# Design review: an antibody Fv against a Paenibacillus DUF2642 protein

The starting Fv covered a strand surface on the DUF2642 domain-containing protein from Paenibacillus, along with a loop bearing arginine and tryptophan and the edge of a helix.

Target sequence: MTLHSKLLQAKDDWRLVTIQTDEGDRLTGLVEDLTRWTVTLRHAEGIRFVPIAGIVRASALRQLGDG

Starting design: VH: EVQLQQSGAELVRPGALVKLSCKASGFTSTSYDIHWVKQRPEQGLELIGWISFKYGLSIYDPKFQDKASITADTSSNTAYLQLSSLTSEDTAVYYCARVELSDPEYWGQGTTLTVSS VL: DIKMTQSPSSMSASLGESVTITCKASRDISGALSWYQQKPWKSPKTLIYYADKLEDGVPSRFSGSGSGQDYSLTISSLESDDTATYYCLQFAGYTGTFGSGTKLELK

Folding the sequences together gives this model.
């Protein structure tokens, strides 16, 4: 599953995501918008633009053990 | 029917300020970015910056941080590129491009800016 | 700041041949690269996004490949309409960087 598909699914499901960037940021929030190149994340301190290619790791909250 | 229509050519003097426009029509989504691209004669393409259209938040290449201001008016589906303190280095064609998740990238026709002393 | 090295700067080829244009990034860009075609006096046209994904309406004889720092655009079965300048763009950072361009002419 591509990172875009993962983020789009999280957006559609209204799931929180945790994003770690290559500049050391760790952000948790809802995916508000997604383009080819950027994700717009709503987190506790407001809206952040994040270049998708700069994301080292992204995790959506879900049950452990689901395939 | 989907279009980005850019404003007309500009002939201006050094030191002036100019505001170029890019109107999007035929799109159903406001969840897109508008990118502004500069092309000088004999040089390639340079990305100036971009704006999240829905949120009005802009990001700039450091080379253009003090030169350019990118804004948007969601009610008219129009993005703007303002260039200040114009010099001959600003003589170029300026393009806008619309970037979304699913739709193809669409490009405007370009606006020629000539800065003449 | 991510530098893009595009080569060759120009090339000539015959109808029906295949050509390959390359872009090298100064660091890993994880496929965040597009390819564009620009004909004289026209705006750019997007051919390929995310390294290998073909834009709608672009003929399948255009293809992109690569990973990490090294990316290629291949045009097979060249047609006269392919005479143009080709650019890559990386968008791995907050802003992008274009390659310097490759001018392709048909013999």

All structures and binding effects here were predicted by a model, and none is an experimental finding. Binder residues are marked HC (heavy chain) or LC (light chain), and unmarked residues belong to the target. Numbering is sequential along each chain.

## Design 1

HC D33F + HC L57V + LC Y94F was expected to reduce affinity. HC Asp33 had hydrogen-bonded to Thr35 and Thr38, which a phenyl ring cannot do. HC Leu57 had rested on Ile47 and Phe49, and LC Tyr94 on Pro51. No reliable pose emerged to show which change mattered.

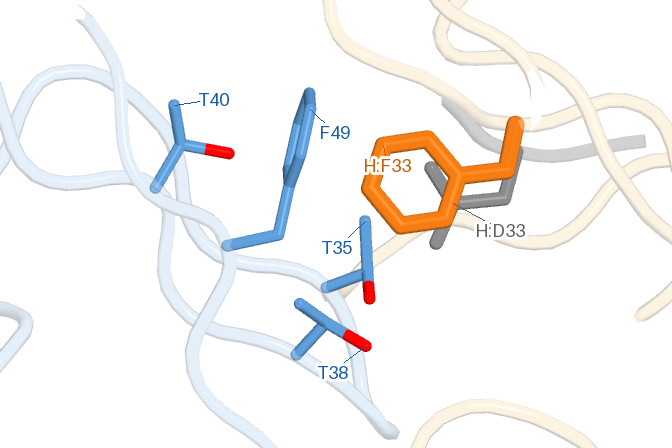
HC D33F near Thr35 and Thr38, with the old side chain gray, the new one orange and target residues blue. Here and below, any dashes link polar atoms that lie close in one sampled model; a bond that most other predictions lack is treated as absent in the text.

## Design 2

HC S52T + LC L33G + LC Y49G + LC Y50G was expected to hurt. LC Tyr49 had lain against Arg36, and LC Tyr50 against His4 and Trp37. Glycines probably removed that packing and loosened the backbone, although the complex could not be modelled confidently.

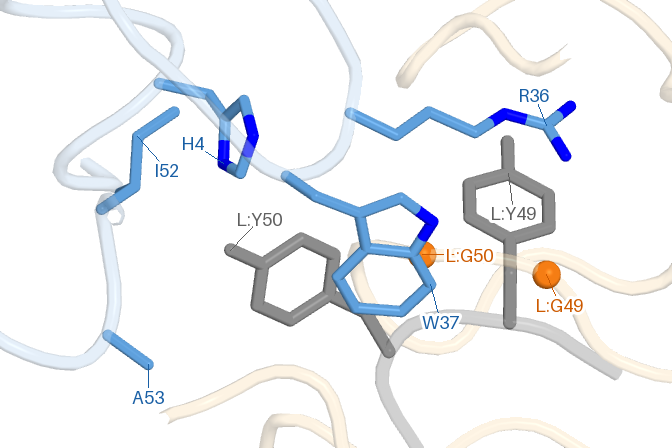
LC Y49G and LC Y50G near His4, Arg36 and Trp37, overlaid on the earlier pose.

## Design 3

Reduced affinity was expected from HC Y32F + HC S102R + HC D103S + LC Y49R. The pose was uncertain, but adding arginines and removing an aspartate near Arg36 may have repelled its positive charge.

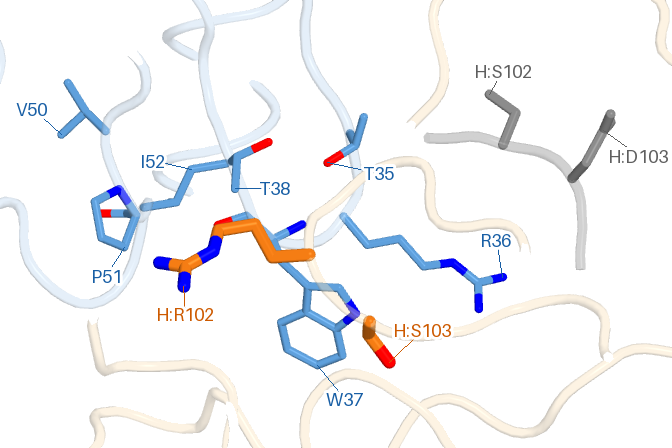
HC S102R and HC D103S near Arg36 and Trp37, overlaid on the earlier pose.

## Design 4

HC D33E + HC L57A + LC A32V was expected to hurt binding. The longer glutamate may have misaligned the hydrogen bonds to Thr35 and Thr38, while alanine offered Ile47 and Phe49 less surface. No dependable structure was available to check either idea.

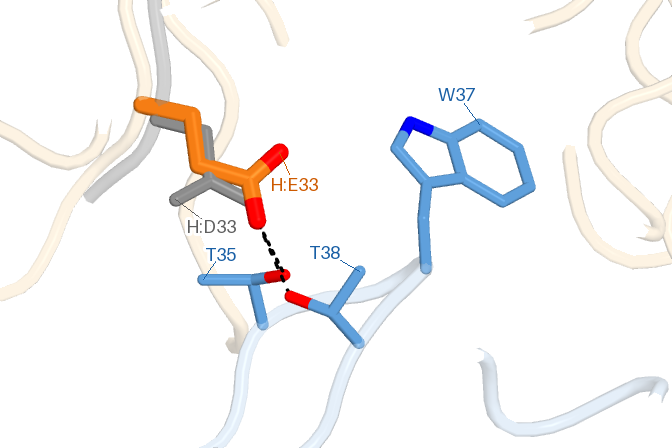
HC D33E beside Thr35, Trp37 and Thr38.

## Design 5

Together, HC S31Y + LC R27F + LC F91W were expected to reduce affinity. The original residues had provided, respectively, a hydrogen bond to target Asp33, a salt bridge to Asp22 and packing against Trp37. Phenylalanine could not keep that bridge, and the new contacts remained unresolved.

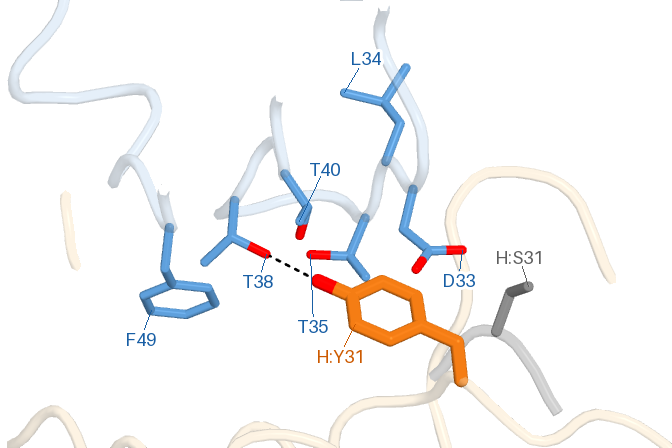
HC S31Y near target Asp33, Leu34 and Thr35.

## Design 6

LC Y49R + LC A92E + LC G93R was expected to hurt. It replaced an aromatic neighbour of Arg36 with a like charge and put larger, charged residues near Pro51. Repulsion or crowding was plausible, but the binder's placement was unclear.

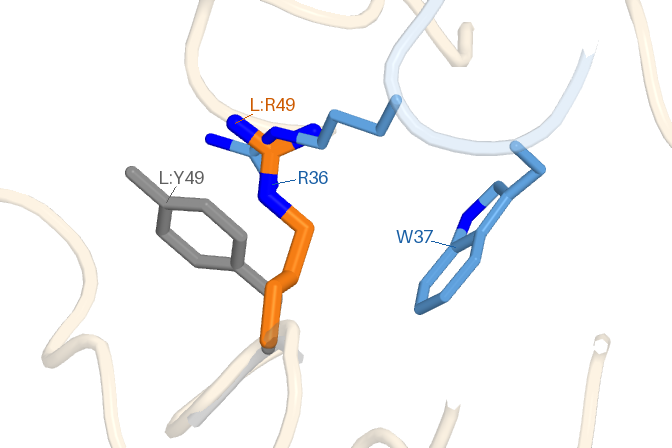
LC Y49R near Arg36 and Trp37, overlaid on the earlier pose.

## Design 7

For HC S31T + HC D33S + HC W50L + HC E105Y, the expectation was reduced affinity. HC Trp50 had covered Thr38 and Phe49, while HC Glu105 had paired with Arg36 and hydrogen-bonded to Trp37. Losing both ring and charge might explain why no convincing pose formed.

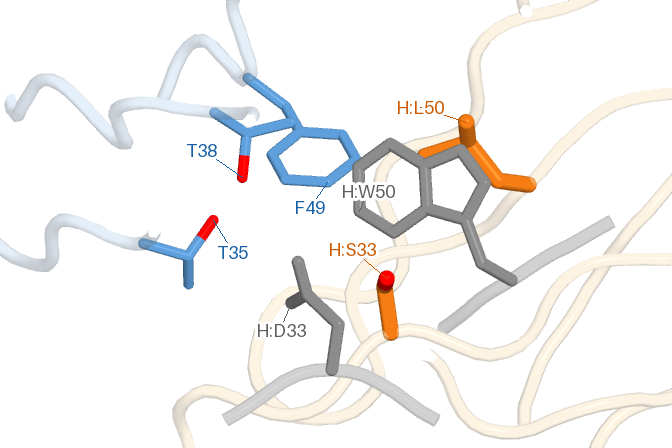
HC W50L and HC D33S near Thr35, Thr38 and Phe49.

## Design 8

LC E55Y alone was expected to hurt binding. It removed a salt bridge to Arg36 and left the pose in doubt, suggesting that this negative charge mattered. The starting design remained the current lead.

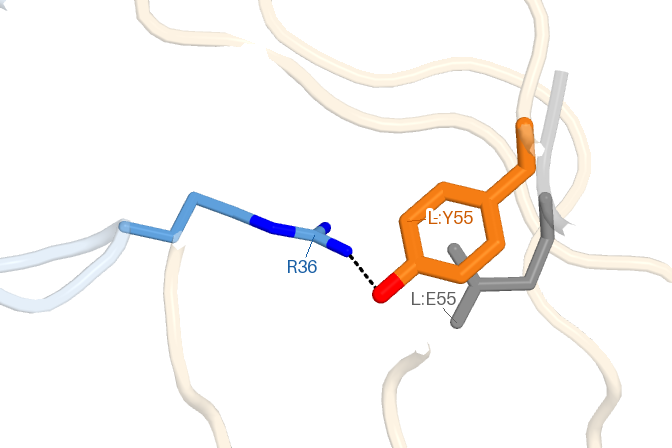
LC E55Y beside Arg36.

## Design 9

HC S52N was expected to enhance affinity and became the current lead. Serine had touched Phe49, whereas the longer amide hydrogen-bonded to Thr38. The pose shifted, letting HC Asp33 bond to the backbone of Arg36 and Trp37. These gains apparently outweighed reduced packing on Phe49 and a lost backbone bond between HC Glu100 and Arg36.

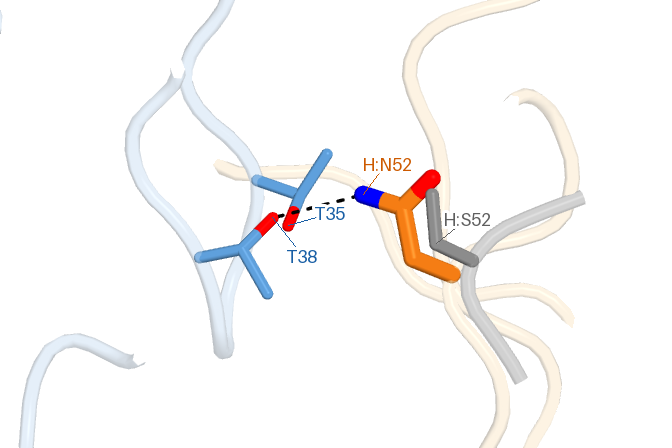
HC S52N near Thr35 and Thr38, with the old binder overlaid on the new pose.

## Design 10

LC A32V was expected to reduce affinity. Valine reached Trp37, where alanine had made no lasting contact, but the binder moved. HC Asp33 traded its bonds to the Arg36 and Trp37 backbone for contacts with Thr38 and Phe49, possibly a poor exchange in this setting.

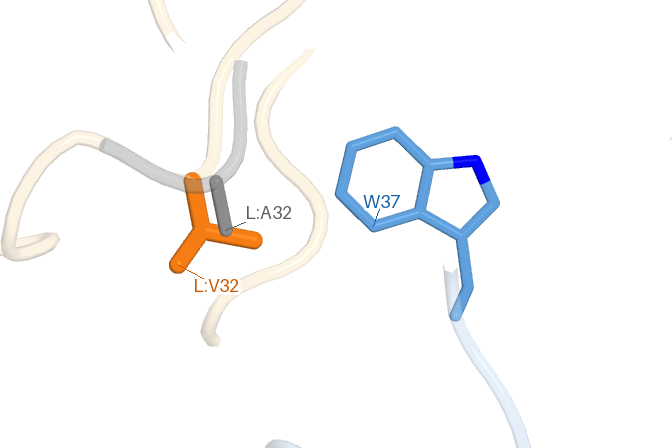
LC A32V beside Trp37, with the old binder overlaid on the new pose.

## Design 11

HC Y55L + HC L101V + LC Y94D was expected to hurt badly. HC Tyr55 had covered Thr40 and Phe49, HC Leu101 had met His4, Leu8 and Leu34, and LC Tyr94 had lain on Pro51 while bonding to Asp22. Smaller side chains probably thinned this packing, and aspartate may have repelled Asp22, though no trustworthy pose was obtained.

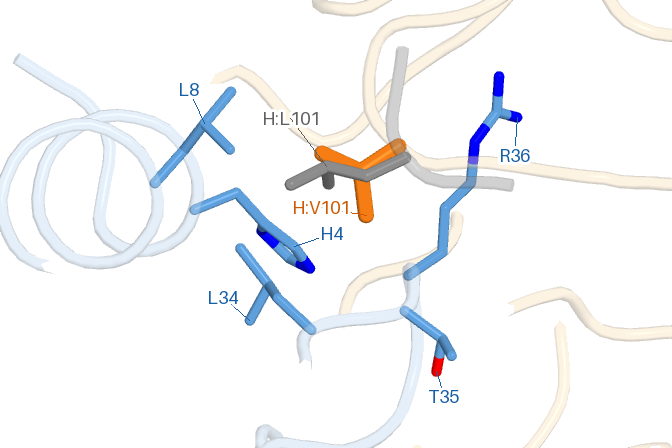
HC L101V near His4, Leu8 and Leu34.

## Design 12

Enhanced affinity was expected from HC L57Q + LC I29R + LC G31E + LC F91R, which became the current lead. In a shifted pose, HC Gln57 bonded to the Phe49 backbone, LC Arg29 formed a salt bridge with Asp22, and LC Glu31 bonded to the backbone of Leu3 and His4. Acidic side chains often suit such exposed amides at the start of a helix.

These positions had previously made little or no contact. LC Arg91 kept phenylalanine's packing on Trp37 but not on His4 or Arg36. The wider polar interface probably helped, but no single substitution could be credited.

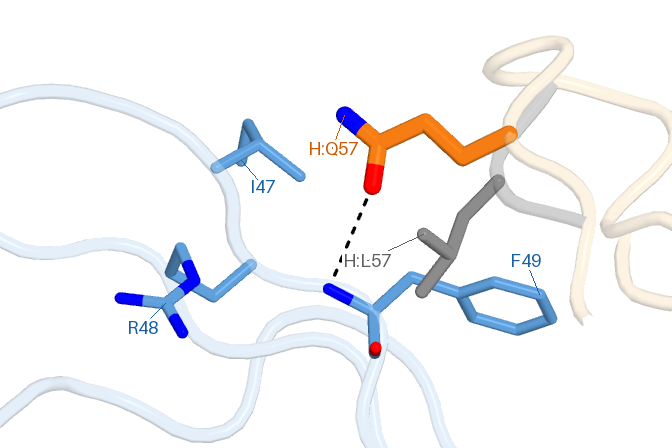
HC L57Q near Ile47 and Phe49, with the old binder overlaid on the new pose.

## Design 13

HC L101E + LC A32V + LC T95S was expected to help and was carried into the current lead. HC Glu101 lay along His4, Leu8 and Leu34, where leucine had met Leu34 and Thr35. LC Val32 packed against Ala53, which alanine had only grazed, and LC Ser95 made no steady contact. LC Ser34 gained Trp37, while LC Arg27 lost its bridge to Asp22. Since valine alone had fared worse in Design 10, either its new surroundings suited it or its companions compensated.

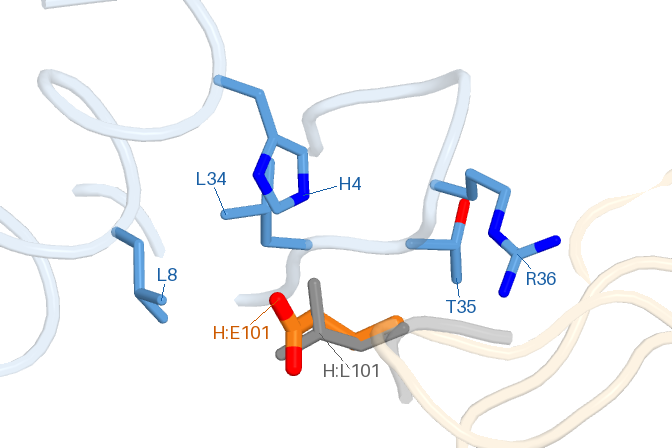
HC L101E near His4, Leu8 and Leu34.

## Design 14

LC Y50L was expected to reduce affinity. Tyrosine had packed against His4, Arg36 and Trp37 and hydrogen-bonded to His4 and the Arg36 backbone. Leucine kept only the His4 packing, and HC Glu105 lost its bond to Trp37. The site seemed to prefer a ring that could also hydrogen-bond.

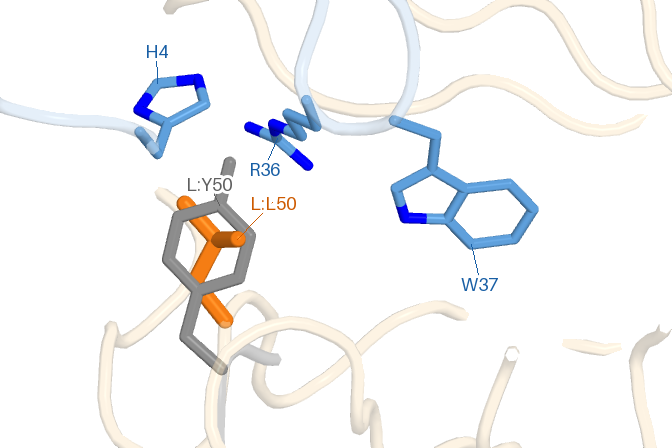
LC Y50L beside His4, Arg36 and Trp37.

## Design 15

LC V32L was expected to leave affinity about unchanged and was not kept. Both side chains rested on Ala53, so the extra carbon apparently added little.

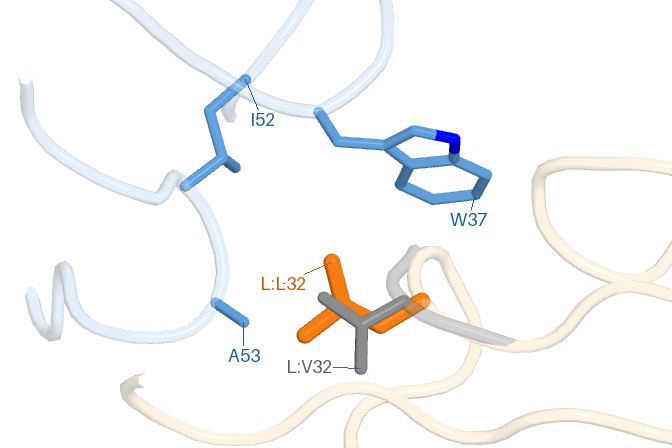
LC V32L near Trp37, Ile52 and Ala53.

## Design 16

HC Y55R + HC V99W + HC E100Q + LC E31F was expected to reduce affinity sharply. HC Arg55 gained a salt bridge to Glu32, and LC Phe31 met Leu3 and Ile52. However, HC Trp99 only brushed Arg36, where valine had packed, and HC positions 100 and 103 lost their backbone hydrogen bonds to it. The bulky tryptophan may have displaced this binder loop.

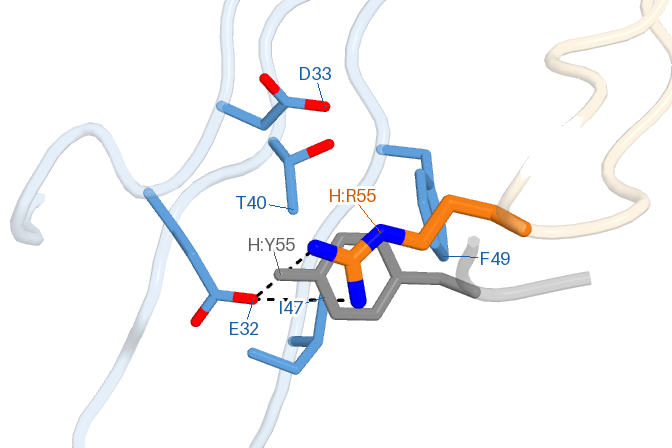
HC Y55R near Glu32, Thr40 and Phe49.

## Design 17

A large reduction in affinity was expected from HC E100Y + LC R91W + LC G93N. LC Trp91 still met Trp37, and LC Asn93 bonded to Asp22, but the backbone bonds from HC Glu100 to Arg36 and LC Gly93 to Ala53 disappeared. HC Trp50 also lost its bond to Thr38. The new side-chain contacts seemingly could not replace that close fit.

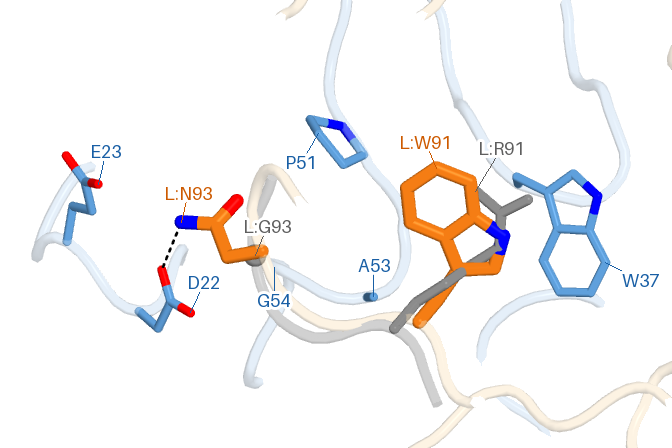
LC G93N and LC R91W near Asp22, Trp37 and Ala53.

## Design 18

HC Y55F was expected to make little difference, and the current lead stood. Phenylalanine gave up the hydrogen bond to Glu32, kept the packing on Glu32 and Thr40, and added Ile47. The hydroxyl appeared dispensable.

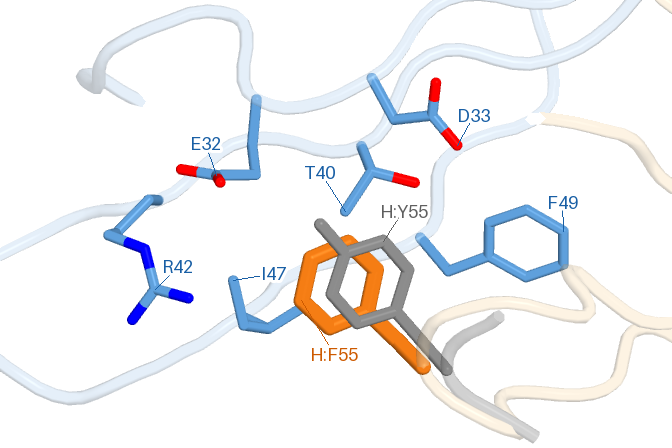
HC Y55F near Glu32, Thr40 and Ile47.

## What the target wants from a binder

Design 13 was the best overall, with predicted binding far better than the start. It carried HC S52N + HC L57Q + HC L101E + LC I29R + LC G31E + LC A32V + LC F91R + LC T95S.

Final design: VH: EVQLQQSGAELVRPGALVKLSCKASGFTSTSYDIHWVKQRPEQGLELIGWINFKYGQSIYDPKFQDKASITADTSSNTAYLQLSSLTSEDTAVYYCARVEESDPEYWGQGTTLTVSS VL: DIKMTQSPSSMSASLGESVTITCKASRDRSEVLSWYQQKPWKSPKTLIYYADKLEDGVPSRFSGSGSGQDYSLTISSLESDDTATYYCLQRAGYSGTFGSGTKLELK

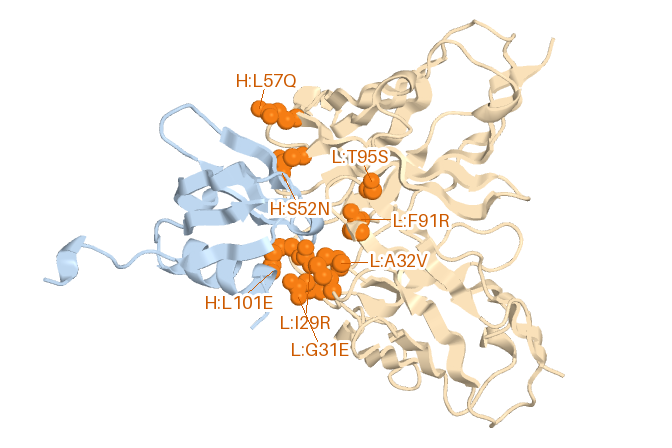
The final complex, with the target pale blue, the binder pale orange and substituted side chains as orange spheres.

The predictions favored surrounding Arg36 and Trp37 with acids at HC 105 and LC 55 and tyrosines at LC 49 and LC 50. Single substitutions supported LC Glu55 and LC Tyr50 most directly. On the strands, they favored asparagine at HC 52 and accepted either tyrosine or phenylalanine at HC 55.

Evidence from combined substitutions favored keeping HC Asp33 and HC Trp50 near Thr35 and Thr38. It also favored long polar side chains at the edges: HC Gln57 on Phe49, HC Glu101 and LC Glu31 on the N-terminal helix, and LC Arg29, which ended up bonded to the backbone of Ala53 and Ile55. In that setting, valine or leucine at LC 32 fitted against Ala53.

The predictions argued against adding positive charge at HC 102 or LC 49 beside Arg36, stripping the tyrosines around it, or adding bulk around the backbone bonds made by HC Glu100 and LC Gly93.